# Fitting a nanobody to a nucleotidyltransferase domain

The target is a polymerase beta nucleotidyltransferase domain-containing protein from Desulfurobacteriaceae. The site spans two helical stretches and a neighboring loop, mixing charged and hydrophobic side chains.

Target sequence: MPLDLSIDREKEERFLEELRRIVLDLLNGKDCKVFLFGSRARGDYRRSSDADIAVEGLSEEEFKRFKRSLDELVEESFIPFTVDVVDLSRASDSLKEVVLKEGIEWK

Starting nanobody: QVQLVESGGGLVQPGGRLRLSCAASGFSLIILAMQWYRQSPGTERELVAAISLSESITDYGDSVKGRFTISRDNAKTTVYLEMNSLKPEDTATYYCSAKLLRKEYWGRGTQVTVSS

Predicted starting complex, target first:
Amino acid sequence: MPLDLSIDREKEERFLEELRRIVLDLLNGKDCKVFLFGSRARGDYRRSSDADIAVEGLSEEEFKRFKRSLDELVEESFIPFTVDVVDLSRASDSLKEVVLKEGIEWK
Amino acid sequence: QVQLVESGGGLVQPGGRLRLSCAASGFSLIILAMQWYRQSPGTERELVAAISLSESITDYGDSVKGRFTISRDNAKTTVYLEMNSLKPEDTATYYCSAKLLRKEYWGRGTQVTVSS
């Protein structure tokens, strides 16, 4: 249901902010855009929900390096949920529309 | 060269206050967490406080909750420990550490002695 008393929203927002800081630090100095999308952007997530991140403006090799580094840092972090990262530059038109519609710009 | 340098230790009376600082340098990678540990002779090292990259996630040892506050200045890559209401049992060598991708770096420690 929309509000789940078993979800500590303040705690979830702190983890999401931790994720945002990791992503921004990894992409510091890169000319790219970053969006949060999916259930955490819409606000209808559950505790088990992924955090969905889209990145636009990296070369394919830059994206692969970013994804690898992010995966390692998230694993070593306090973040308790899975992070899914998509390369928006090479994504389907339908995924680009989803991100355009609901995405929250981080960078 | 990665380096952590603690400062601010010393001799203080019970009920007193101290502020520890730890400056980190030589890091080219993201520092996920910065932490304070302490150790007295004959004991195991124990966590005092930890703070995350975003600064919004903190953790404290049970014996220091409400008396100690960890904070972090990411622009200076420095972590602080504000210690209030100090007790003789807080006497220890205090160590700064920084966590980076499965690797922890440690300072040499600073002595805190709480005694009349």

Residues are numbered sequentially along each chain, without an antibody numbering scheme. All structures and outcomes here come from computation, not experiment. Each mutant is built on the best design so far, the incumbent, and compared with it. Mutations are always in the nanobody.

## CDR2 and the helix around Glu18

How does Leu53→Asn with Lys99→Leu compare with the starting design? CDR2's Leu53 rests against the target's Arg21 and Ile22 and hydrogen-bonds through its backbone to Glu18, while CDR3's Lys99 forms a salt bridge with Glu76. The mutant is predicted to underperform badly. It has no reliable pose, perhaps because it gives up both a hydrophobic contact and a charge pair.

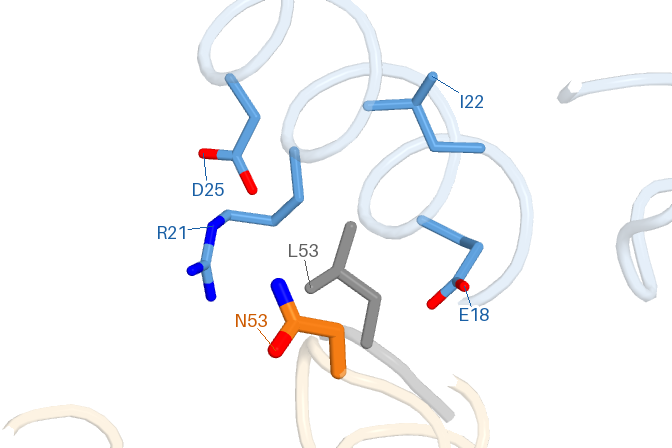
Leu53→Asn laid onto the earlier pose, with the old side chain gray, the new one orange, and target residues Glu18, Arg21, Ile22 and Asp25 blue. Each close-up shows one of several predicted models, with close polar atoms joined by dashes; the text counts only contacts that most of the models share.

Is Ser56→Leu tolerated, at a position that touches the target's Arg14? Yes, and predicted affinity even improves. Leucine keeps Arg14 and reaches Glu17, probably lying along the carbon stems of these charged residues. This mutant becomes the incumbent.

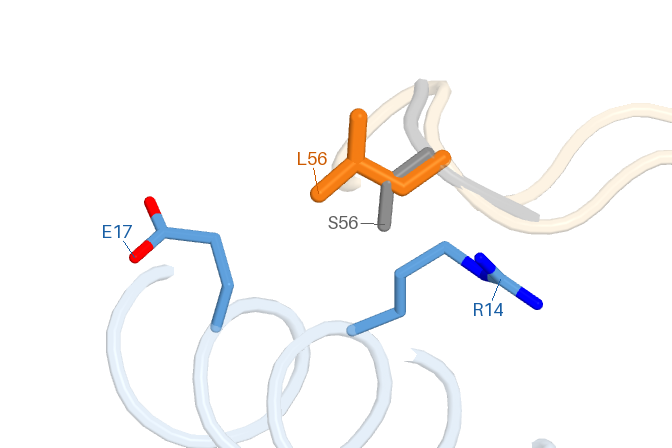
Ser56→Leu beside target residues Arg14 and Glu17.

What happens with Ser52→Thr and Leu56→Tyr? Ser52 hydrogen-bonds to the target's Glu18 and touches Phe78, and Leu56 covers Arg14 and Glu17. Predicted affinity falls sharply. No convincing pose emerges, and either larger side chain could be crowding the interface.

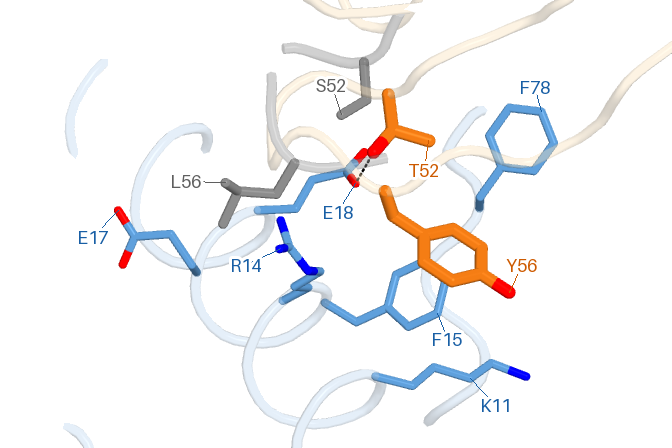
Ser52→Thr and Leu56→Tyr near target residues Arg14, Glu17, Glu18 and Phe78.

Which way does Ile57→Val move affinity, given that Ile57 nestles against the target's Phe15, Glu18 and Phe78? Steeply downward, in the prediction. Removing one carbon leaves no trustworthy pose, suggesting that this aromatic patch needs isoleucine's full reach.

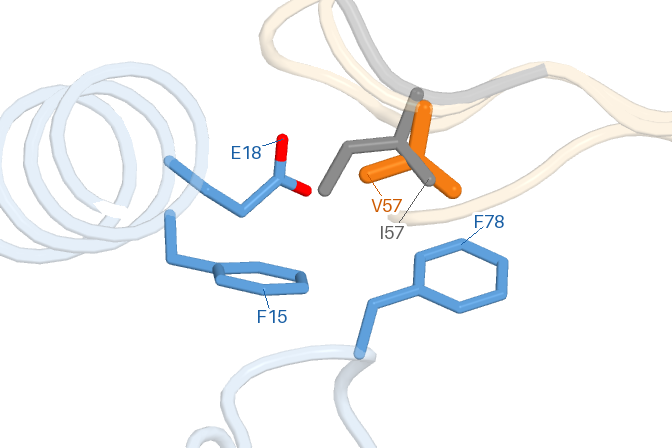
Ile57→Val laid onto the earlier pose by target residues Phe15, Glu18 and Phe78.

What follows from Ser52→Asp with Leu56→Tyr, replacing the same contacts to Glu18, Phe78, Arg14 and Glu17? Decline, and the predicted drop is large. The pose is uncertain. Aspartate may repel Glu18, but both mutants at position 52 also carry Tyr56, which could be responsible instead.

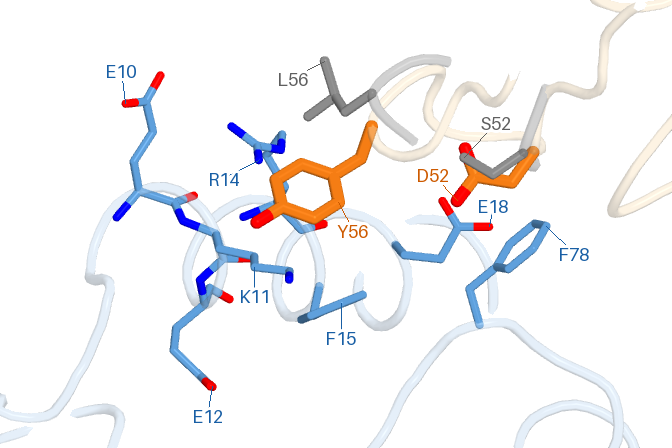
Ser52→Asp and Leu56→Tyr laid onto the earlier pose near target residues Arg14, Phe15, Glu18 and Phe78.

## The flanking loops, CDR1 and CDR3

Does Ile30→Ser with Ser54→Asp hold the target more firmly? CDR1's Ile30 leans on the target's Asp25 and Leu26, while Ser54 touches Glu17 and hydrogen-bonds to Glu18 through both backbone and side chain. No, the modelled grip is far weaker. With no dependable pose, lost packing and repulsion between acids are both plausible causes.

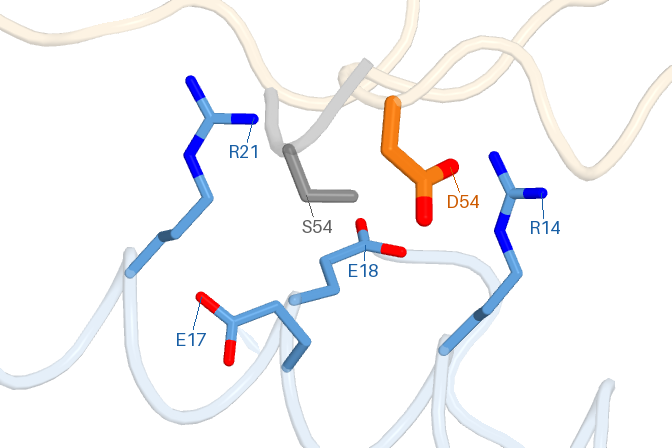
Ser54→Asp among target residues Arg14, Glu17, Glu18 and Arg21.

How does Ala33→Ile with Leu101→Ile measure up? CDR1's Ala33 only grazes the target's Phe78, and CDR3's Leu101 currently meets Glu72 and Glu76. The mutant is predicted to outperform the incumbent by a wide margin, and replaces it.

Ile33 now sits against Phe78, and Ile101 against Glu72 and Leu73. Further contacts form from nanobody to target: Leu32 to Ser77, Ser54 to Arg21, and Ile57 to Arg14. Better hydrophobic packing is the likely reason, though neither mutation can be credited alone.

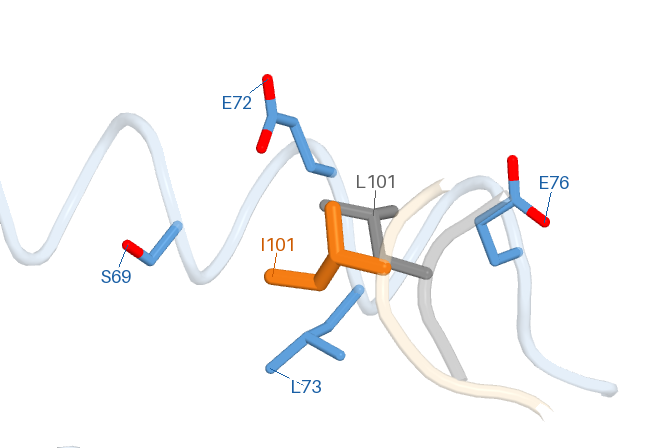
Leu101→Ile beside target residues Ser69, Glu72, Leu73 and Glu76.

## The patches at Ile22, Glu76 and Phe78

Are Leu53→Trp and Lys99→Tyr tolerated, replacing the leucine on the target's Arg21 and Ile22 and the lysine paired with Glu76? No, much of the predicted affinity is lost. The model finds no secure pose. The rings may fit poorly, and tyrosine cannot supply lysine's positive charge.

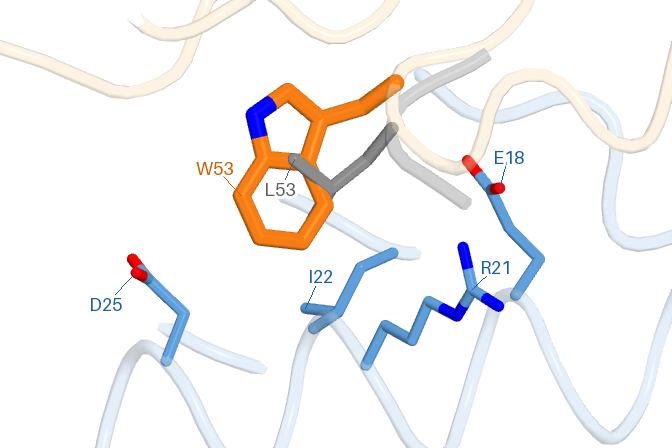
Leu53→Trp near target residues Glu18, Arg21, Ile22 and Asp25.

What does Ile57→Val do in this incumbent, where Ile57 touches the target's Arg14 as well as Phe15, Glu18 and Phe78? Predicted affinity plunges. The pose is again unresolved, so the gains elsewhere apparently cannot compensate for a shorter side chain here.

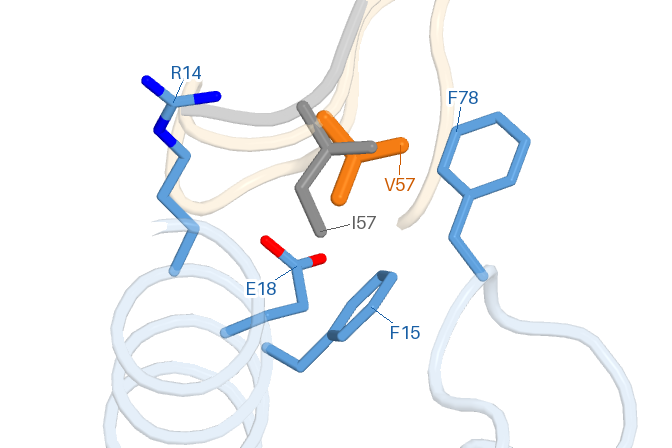
Ile57→Val laid onto the earlier pose by target residues Arg14, Phe15, Glu18 and Phe78.

Where does affinity go with Ile30→Lys and Leu53→Trp? Ile30 covers the target's Asp25 and Leu26, and Leu53 covers Arg21 and Ile22. The prediction moves far downward.

Lys30 gains a salt bridge with Asp25 but leaves Leu26. Trp53 lies on Arg21 and Asp25, losing Ile22 and the backbone bond to Glu18, and the nanobody's Leu32 also loses Ile22. An exposed charge pair seems poor compensation for those contacts.

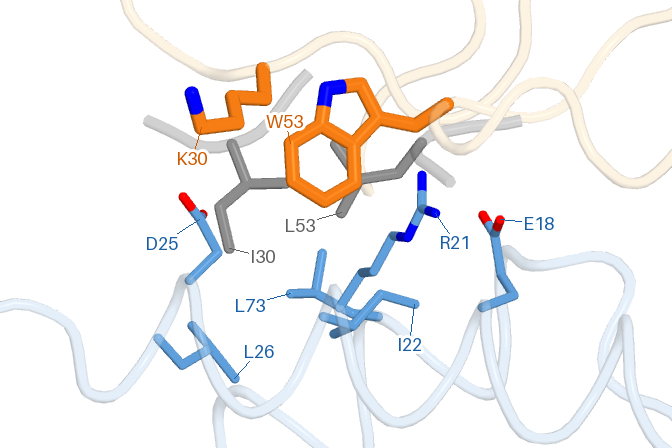
Ile30→Lys and Leu53→Trp near target residues Glu18, Arg21, Ile22, Asp25 and Leu26.

What verdict sums up Leu53→Ile with Lys99→Tyr, changing the residues that meet the target's Glu18, Arg21, Ile22 and Glu76? Deterioration, predicted to be severe. Ile53 touches Glu18 and Arg21 but loses Ile22 and the backbone bond, while Tyr99 offers Glu76 a hydrogen bond in place of a salt bridge. Either loss could matter.

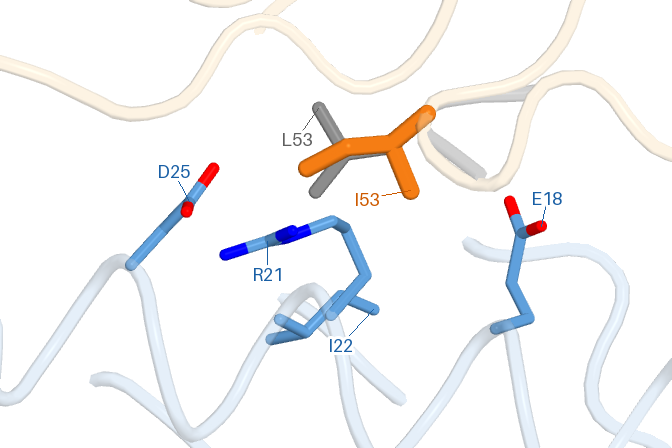
Leu53→Ile beside target residues Glu18, Arg21, Ile22 and Asp25.

## Where CDR1 and CDR2 meet the helices

Is the target held more firmly with Leu32→Ile and Glu55→Gly? Leu32 touches the target's Ile22, Leu73, Glu76 and Ser77, whereas Glu55 merely brushes Glu18. Yes, more firmly by prediction, making this the incumbent.

Ile32 keeps all those partners except Glu76, and Gly55 remains peripheral. The nanobody's Ile30 gains Leu73, while Ser54 loses Glu17 and Arg21. The contacts offer no clear explanation, though removing an acid near Glu18 may help.

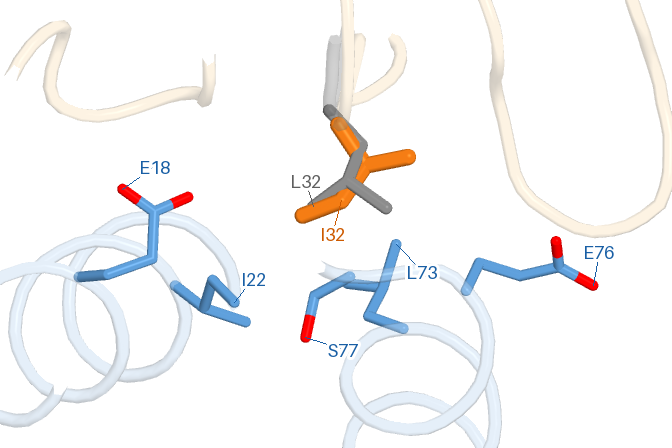
Leu32→Ile among target residues Ile22, Leu73, Glu76 and Ser77.

How does Leu53→Ile with Ser54→Thr compare? Both original residues hydrogen-bond to the target's Glu18, and Leu53 also contacts Arg21 and Ile22. The mutant is expected to fall far short of the incumbent.

Thr54 keeps its bonds and adds contacts with Glu17 and Arg21. Ile53 keeps its packing but again loses the backbone bond. Branching close to the backbone may disturb how this loop meets Glu18.

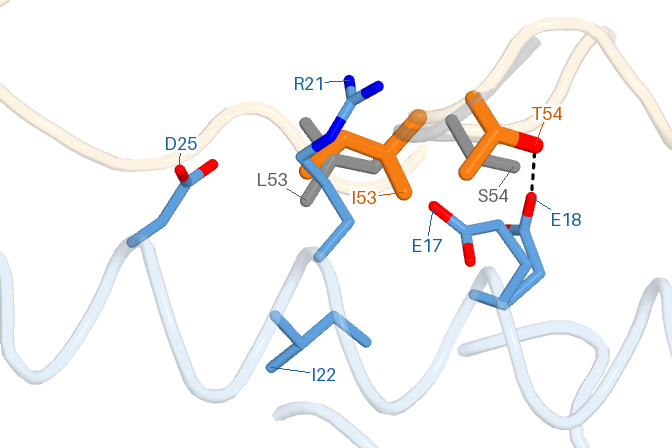
Leu53→Ile and Ser54→Thr near target residues Glu17, Glu18, Arg21 and Ile22.

Can the design tolerate Ile57→Arg, at the position tucked against the target's Arg14, Phe15, Glu18 and Phe78? No, the computed loss of affinity is large. No credible pose results. Arginine could in principle pair with Glu18, but a long, charged side chain probably suits the two phenylalanines poorly.

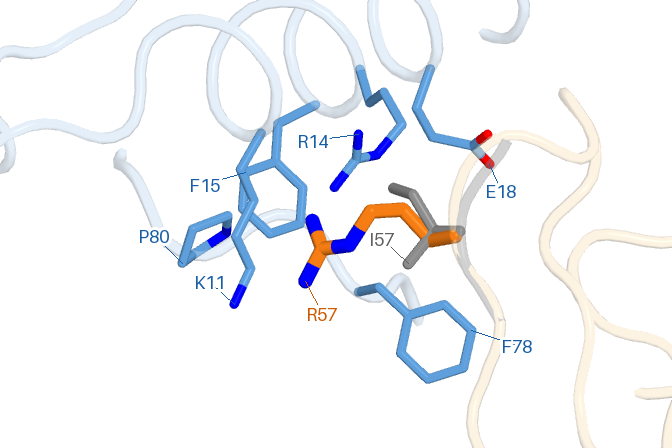
Ile57→Arg laid onto the earlier pose by target residues Arg14, Phe15, Glu18 and Phe78.

What changes with Ile30→Val and Leu56→Phe? Ile30 now spans the target's Asp25, Leu26 and Leu73, and Leu56 lies on Arg14 and Glu17. Predicted affinity drops heavily. The pose is too uncertain to show why, but valine may be too short, or the ring awkward to accommodate.

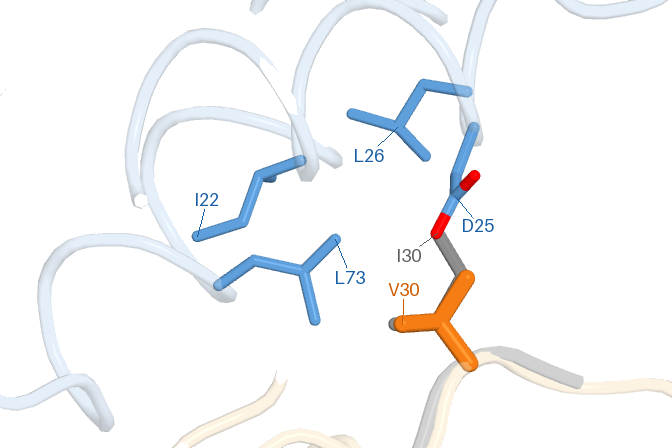
Ile30→Val near target residues Ile22, Asp25, Leu26 and Leu73.

In which direction do Ile33→Trp and Leu53→Tyr take affinity, replacing contacts with the target's Phe78 and with Arg21 and Ile22, respectively? Sharply downward, according to the model.

Trp33 keeps Phe78 and hydrogen-bonds to Glu76's backbone. Tyr53 retains the Glu18 bond and adds one to Asp25, but leaves Ile22. The nanobody's Ser52 and Ile57 both lose Phe78, suggesting that the added bulk displaces more valuable contacts.

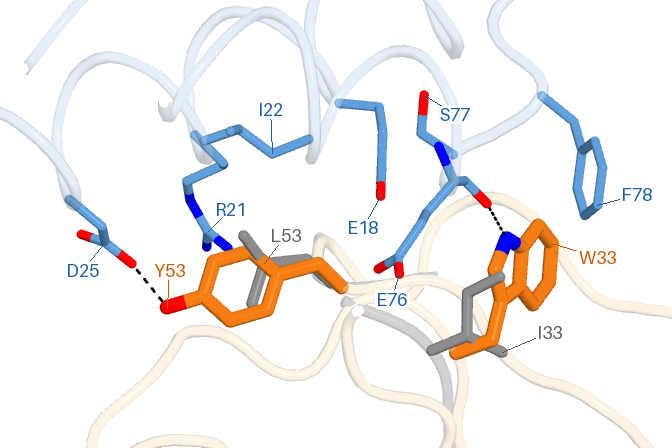
Ile33→Trp and Leu53→Tyr near target residues Glu18, Ile22, Asp25, Glu76 and Phe78.

## The whole interface

The best design carries Leu32→Ile, Ala33→Ile, Glu55→Gly, Ser56→Leu and Leu101→Ile. It is predicted to bind far better than the starting nanobody, with a confidently modelled interface.

Final nanobody: QVQLVESGGGLVQPGGRLRLSCAASGFSLIIIIMQWYRQSPGTERELVAAISLSGLITDYGDSVKGRFTISRDNAKTTVYLEMNSLKPEDTATYYCSAKLIRKEYWGRGTQVTVSS

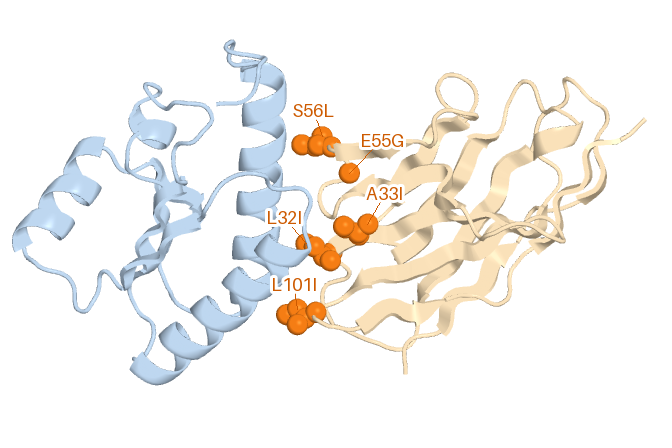
The final complex, with the target pale blue, the nanobody pale orange, and side chains that differ from the start as orange spheres.

The predictions favor medium-sized aliphatic side chains over the target's hydrophobic patches. The clearest evidence, from single mutations, supports Ile57 against Phe15 and Phe78, and Leu56 along Arg14 and Glu17. Paired mutations support Ile33 on Phe78, Leu53 on Ile22, and isoleucines at 30, 32 and 101 around Leu73.

The favored design meets the target's acids with small hydrogen-bond donors and positive charges. Ser52, Ser54 and the backbone of Leu53 bond to Glu18, while Lys99 pairs with Glu76 and Arg102 with Glu72.

The predictions argue against shortening or charging position 57. More tentatively, since these mutations came in pairs, they disfavor aromatic rings at 33, 53, 56 and 99, acids facing Glu18, and new polar bonds that come at the expense of packing on Ile22, Leu26 or Phe78.